The target was a pyridoxamine 5'-phosphate oxidase N-terminal domain-containing protein from Actinomycetes.

Target sequence: MPSWQPDWSAVPAPLADFWTEYHLCTLSTLDRDGAPHAVPVGATLDVEQQCAWVITRRGSQKVRNLLRDPRLSITQVDRGRWASIVGTGEVLEDDESVARACAMYAARYRPPTPNPERVAVRVAVARIRGSAQVLASE

Starting minibinder sequence: MEEDSELKEFSEEERKFLRELSEKFLKENVEKFKKGEIDYGVVLLEEVEFKGKKFKPFFIVMKKNFFVTFIDPSGKDYVARYPKEEYLR

A model of the two together, with the target as the first chain:
């Protein structure tokens, strides 16, 4: 299975483009018993900060899951094109993190609705799996 | 080398333009926030252009800060942070 090990100075252009295009994603986290929890989210790939972002709210199940076990994946699919981020998430509440995650979300999708309970999930990317054309793998 | 990081950042002319526009957007939108016309979160502002390059501006209300953020076509951003305590008195 093709994968990209992060080299942020050399992100393949098709991969960067795929994460710029409007595609909703599935975020997978682990429930208390290890069962998979999967919900739709917006996500963004932040080449400058060398991470990915998800915005959500403080009390959500995905946040509770990540506080217990930070492992996650984020997948987007467009017909035969697909990419899946594998990594860990840190839940952040500081103004700068939330503002940046929200701005990146707004640039990719639309401005999120106002929410004082909003938090940012900063994703440390361990690898990105995907279709060969998205990873520019030969 | 330092040239690679500057090639990925905004030019001096762009920074001056964005800084001045950020202050203008801040003043306008802080007044709207004080009147209750905008609330916590992200407000998309009218797109701006400088020397053929278009920027998507956002006014952002967080817990302790306002931000004005500009995102160019390549996805790079210019961020100005303004502590609320300095602008709400």

All structures and binding effects described here were computed, not observed in an experiment.

## Variant 1: M62->K

On a first look, M62->K was predicted to hurt binding severely compared with the starting design, which served as the reference. The binder's M62, in a loop, had rested against D95, V98 and A99 on a target helix. With lysine there, no reliable bound structure emerged. Lysine is about as long as methionine, so the likely problem was its charge, which is costly to bury against valine and alanine. The edit was dropped.

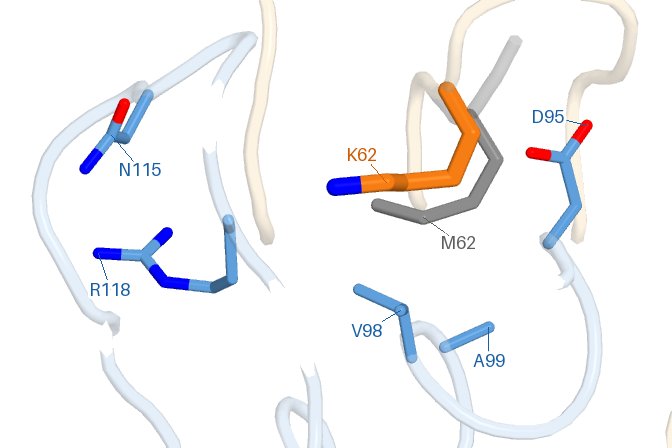
Close-up of M62->K, with the old side chain in gray, the new one in orange, and target residues D95, V98, A99, N115 and R118 in blue. Dashes in these pictures mark polar contacts in a single prediction; the description keeps to bonds found in a majority of the models.

## Variant 2: I60->W and K64->H

For I60->W with K64->H, predicted binding was far lower, and the reference stayed as it was. The binder's I60, on strand 3, had touched the target's A99, while its loop residue K64 had made a backbone hydrogen bond to the target's D95. The variant could not be placed on the target with confidence. Tryptophan may have been too bulky for a spot so close to the helix, but its effect could not be separated from that of the histidine.

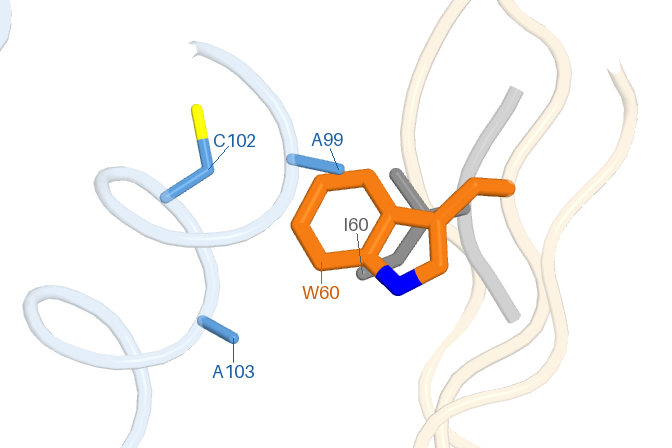
Close-up of I60->W with target residues A99, C102 and A103.

## Variant 3: I60->N and I71->L

Modelling I60->N with I71->L suggested much poorer binding, so neither edit was kept. The two isoleucines, on binder strands 3 and 4, had covered the target's A99 and A103, one helical turn apart. No dependable complex was available to show new contacts. A polar asparagine facing an alanine methyl group seemed a harsher change than leucine replacing its isomer, though this variant alone could not assign the loss.

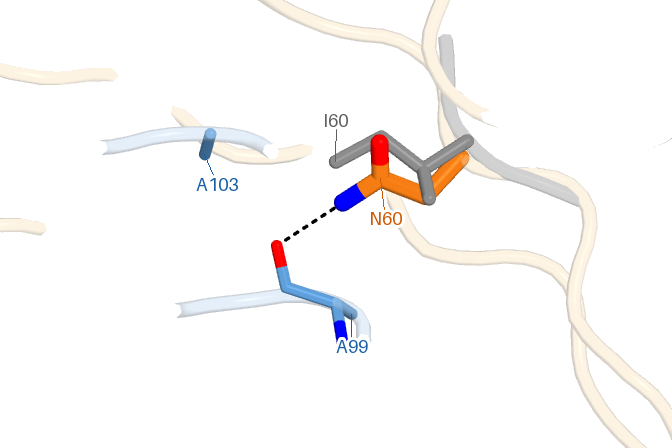
Close-up of I60->N with target residues A99 and A103.

## Variant 4: D4->L

With D4->L in place, the binder was expected to bind the target better. D4, in a loop near the binder's N-terminus, had made no lasting contact with the target, and the leucine only grazed the target's E96. So light a touch hardly explained the gain, although removing a negative charge near that glutamate may have eased some repulsion. This variant became the reference.

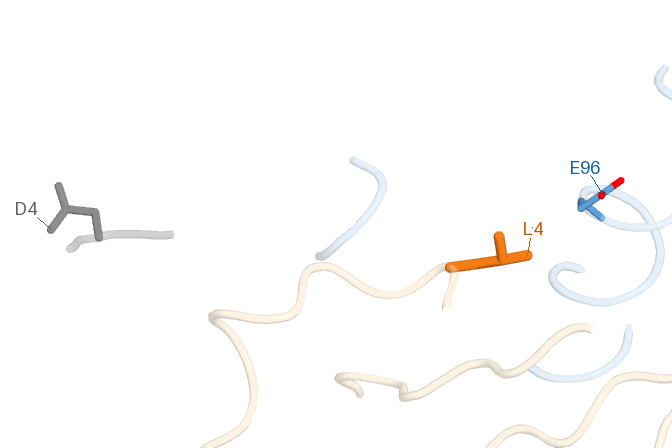
Close-up of D4->L with target residue E96, the old binder laid onto the new pose.

## Variant 5: M62->Y

M62->Y appeared to do serious harm to predicted binding and was set aside. The methionine's fit against the target's D95, V98 and A99 gave way to a complex with no well-defined arrangement. Since lysine and tyrosine both fared badly, the site probably suited a pliable, nonpolar side chain. Both replacements end in a polar group, and tyrosine adds a wide, rigid ring.

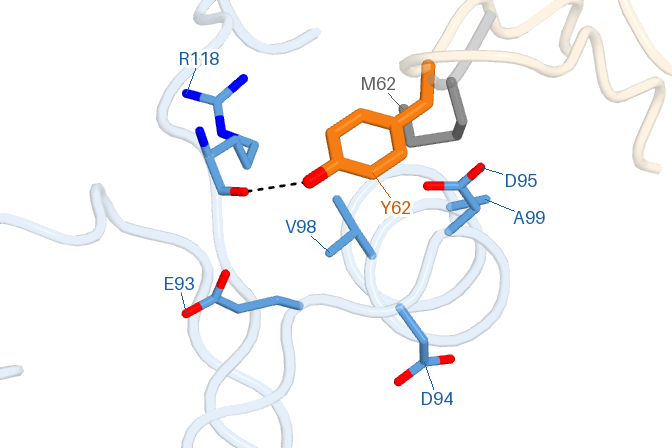
Close-up of M62->Y with target residues E93, D94, D95, V98, A99 and R118.

## Variant 6: Y40->L

For Y40->L, computed binding to the target was lower. In the reference, this binder loop tyrosine lay against N115 and P116 in a target loop. Leucine held on to P116 but lost N115. Aromatic rings stack well on proline, and the smaller leucine probably covered less of this surface. The reference kept its tyrosine.

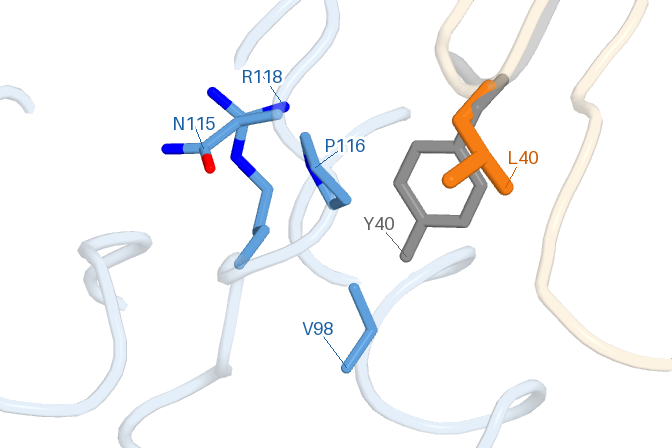
Close-up of Y40->L with target residues V98, N115, P116 and R118.

## Variant 7: K63->W and R81->Y

The prediction for K63->W with R81->Y pointed to much poorer binding, and both edits were discarded. The binder's loop residue K63 had made a backbone hydrogen bond to the target's D95, while sitting near the like charge of the target's R58. R81, on binder strand 5, had leaned on the target's E96 and formed a salt bridge with it.

The variant had no convincing placement, so any relief of the repulsion was apparently outweighed. Losing two positive charges beside an acidic patch could have been responsible, as could the bulk of either new ring.

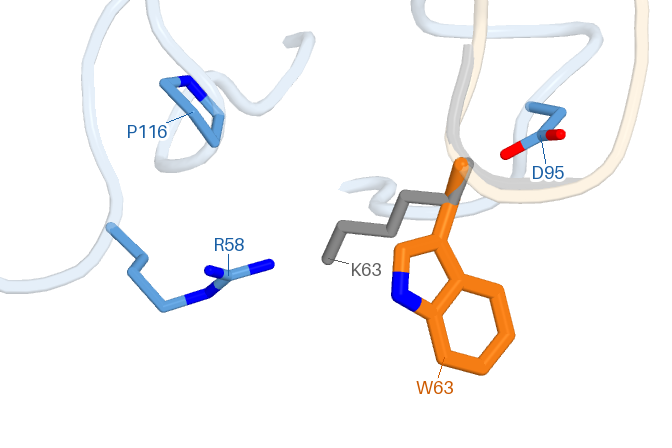
Close-up of K63->W with target residues R58, D95 and P116, the variant laid onto the earlier design's pose.

## Variant 8: D77->M

With D77->M in place, the binder was predicted to bind far better. The aspartate, on binder strand 5, had formed a salt bridge with the target's R100 but also lay close to the target's negatively charged E48. Methionine gave up the salt bridge, settled against the target's R100, A103 and M104, and made a backbone hydrogen bond to E48.

The gain probably came from removing a repulsion and extending the nonpolar contact along the helix. An arginine such as the target's R100 need not be met with an acid, because its hydrocarbon stem also offers a surface for packing. The new reference carried D4->L and D77->M.

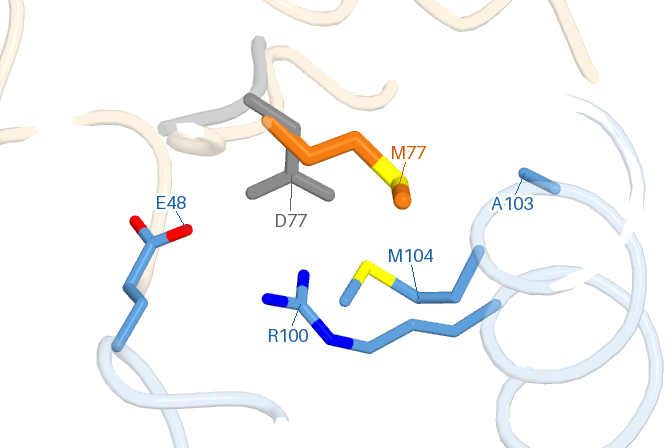
Close-up of D77->M with target residues E48, R100, A103 and M104.

## Variant 9: F67->T and T69->V

Together, F67->T and T69->V seemed to weaken modelled binding greatly, and the reference was unchanged. On binder strand 4, F67 had spanned the target's D95, E96 and A99, and T69 had met the target's A103. The variant sat differently on the target: V69 still met A103, but T67 lay against A107, much farther along the helix. The shift suggested that the ring had helped hold the binder in register, although the valine could also have contributed.

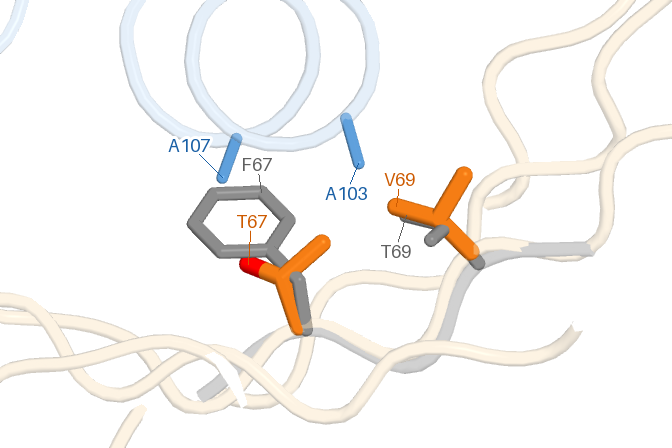
Close-up of F67->T and T69->V with target residues A103 and A107, the old binder laid onto the new pose.

## Variant 10: I71->L

For I71->L alone, predicted binding held about steady. This strand 4 position of the binder traded its contact with the target's A103 for a faint one with the target's A107, and apparently accepted either aliphatic shape. That made I60->N the likelier cause of the loss in variant 3, though the reference had changed in between. The leucine was not carried forward.

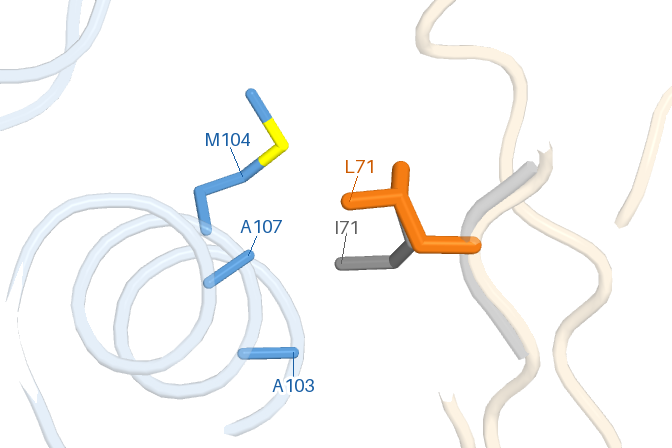
Close-up of I71->L with target residues A103, M104 and A107.

## Variant 11: Y40->L and F58->V

Modelling Y40->L with F58->V indicated far poorer binding, and the pair was rejected. The binder's Y40 had rested on the target's P116, and its F58, on strand 3, had covered the target's A106 and A107. Without the two rings, no trustworthy bound structure was found. Y40->L alone had been less damaging on an earlier reference, so F58->V probably added to the loss, perhaps because valine was too short to reach across both alanines.

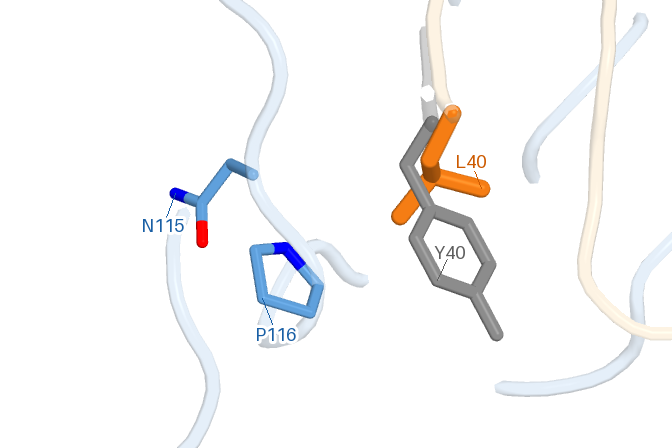
Close-up of Y40->L with target residues N115 and P116.

## Variant 12: V79->Y

Carrying V79->Y, the binder was expected to bind about as well as the reference. The valine, on binder strand 5, had only skimmed the target's R100, whereas tyrosine lay against the target's E96 and hydrogen-bonded to it. Elsewhere, the binder's Y40 gained a backbone-to-backbone hydrogen bond with the target's N115, and the binder's R81 lost its packing against E96. The tyrosine may simply have exchanged one contact with that glutamate for another. It was not adopted.

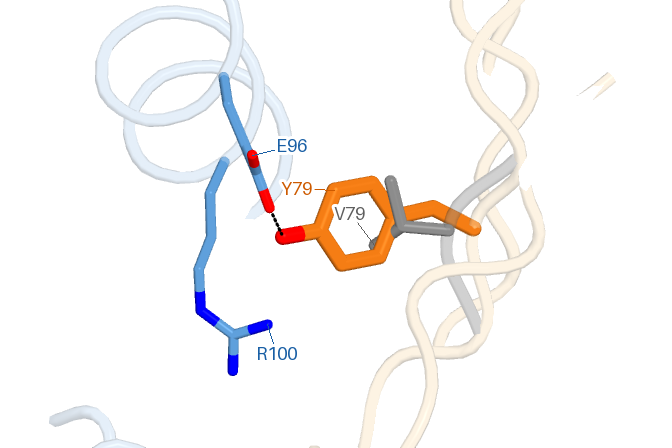
Close-up of V79->Y with target residues E96 and R100.

## Variant 13: F67->G

F67->G was predicted to hurt binding badly and was dropped. It removed the binder's ring from the target's D95, E96 and A99, and left the position of the binder uncertain. Glycine is also a poor strand former and may have loosened strand 4 itself. This single edit supported the inference from variant 9 that the phenylalanine was an anchor.

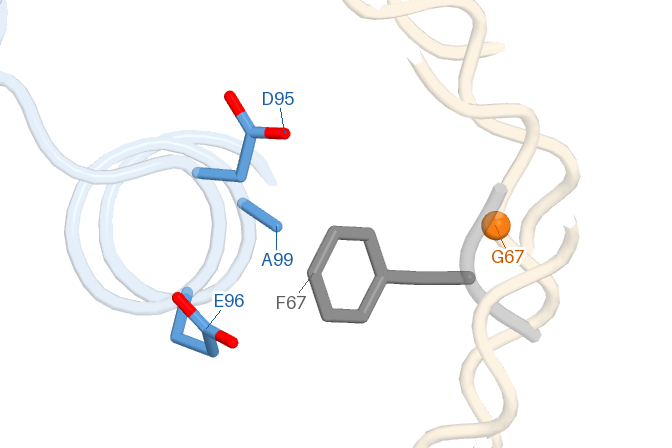
Close-up of F67->G with target residues D95, E96 and A99.

## Variant 14: K76->I

For K76->I, computed binding was essentially level, so the reference kept its lysine. That residue, on binder strand 5, had made only glancing contact with the target's E48. Isoleucine sat more fully against E48, and a close approach between E48 and the binder's like-charged E9 disappeared. These favorable-looking changes did not explain the flat result, though losing a positive charge near a glutamate may have offset them.

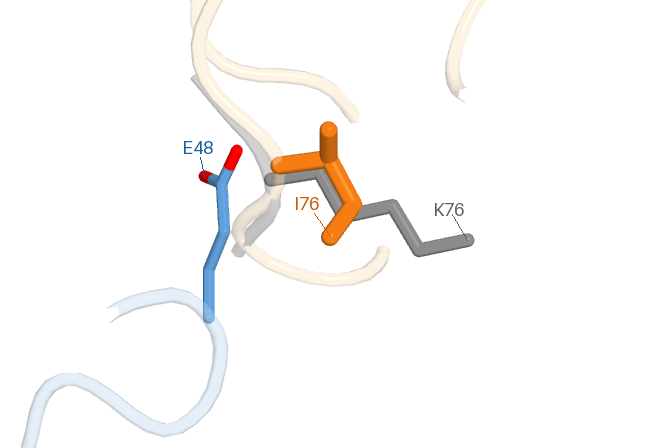
Close-up of K76->I with target residue E48.

## Variant 15: E9->A and V79->M

The prediction for E9->A with V79->M suggested better binding. In a binder loop, alanine removed the negative charge that E9 had held near the target's E48, leaving only a light touch. On binder strand 5, methionine reached the target's A99 and R100, where valine had scarcely met R100. The binder's R81 meanwhile lost both its packing and its salt bridge with the target's E96.

Reduced repulsion, fuller coverage of the helix, or both could have outweighed that loss, but neither edit was tested alone. Both went into the reference.

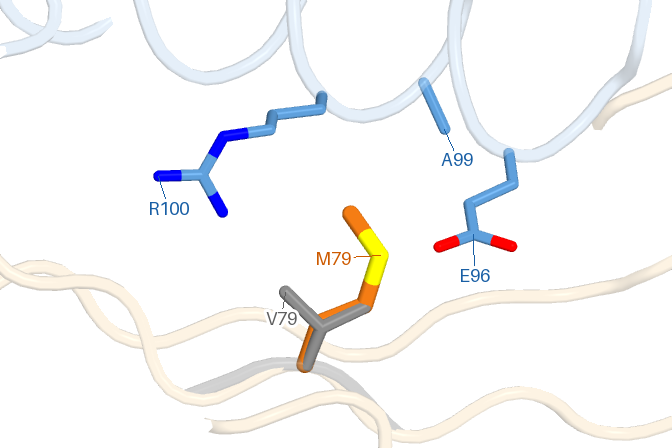
Close-up of V79->M with target residues E96, A99 and R100.

## Variant 16: R15->K

With R15->K in place, modelled binding was much the same. Neither arginine nor lysine at this position on binder helix 1 made persistent contact with the target. A swap that preserved charge outside the interface presumably had little to act on, and it was not retained.

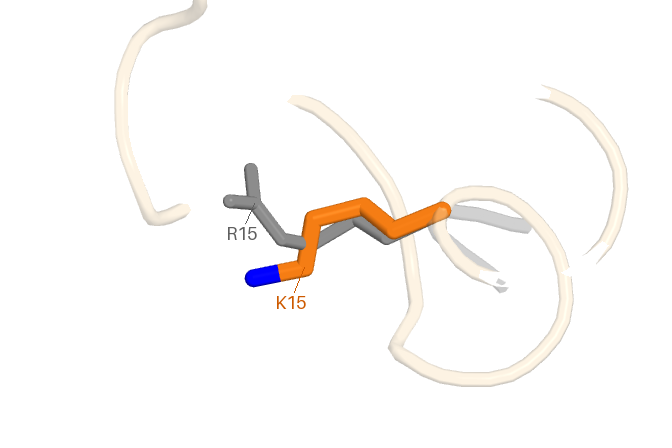
Close-up of R15->K, with no target residue near enough to be drawn.

## The final design

The best design overall was variant 15, which carried D4->L, E9->A, D77->M and V79->M. It was predicted to bind far better than the starting design, and its interface was modelled with confidence.

Final sequence: MEELSELKAFSEEERKFLRELSEKFLKENVEKFKKGEIDYGVVLLEEVEFKGKKFKPFFIVMKKNFFVTFIDPSGKMYMARYPKEEYLR

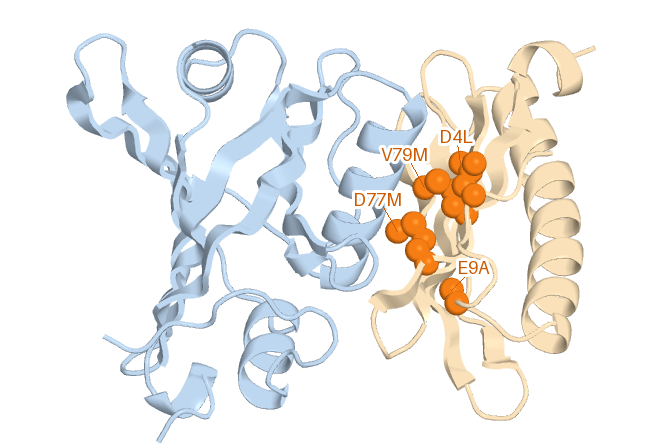
The whole final complex, with the target in pale blue, the binder in pale orange, and the side chains that differ from the start as orange spheres.

## What this target wants from a binder

The predictions favored a largely nonpolar sheet laid over the target's helical stretch from D95 to A107, whose alanines allowed a close approach. The best-supported anchors were the binder's F67, a ring across the target's D95, E96 and A99, and the binder's M62, a flexible nonpolar chain against the target's D95, V98 and A99. The binder's aromatic F58 and aliphatic I60 also appeared important, though they were changed only in paired edits. Over the target's N115 and P116, binder position 40 did better with tyrosine than with leucine. The binder's K63, K64 and N65 made backbone hydrogen bonds to the target's D95 in both the starting and final designs.

Around that core, the predictions favored methionine at binder position 77, against the target's R100, A103 and M104, and leucine at position 4, beside the target's E96. Methionine at 79 and alanine at 9 were favored as a pair. Every improvement included replacing an acidic binder residue with a nonpolar one near the target's E48 or E96. I71->L, K76->I, V79->Y and R15->K were tolerated without clear benefit.

The predictions argued against lysine or tyrosine at binder position 62 and against shrinking the interface aromatics. Less certainly, they disfavored a bulky or polar residue at 60, and they rejected aromatics at 63 and 81 together. They also weighed against placing acids close to the target's glutamates, even where the acid made a salt bridge of its own.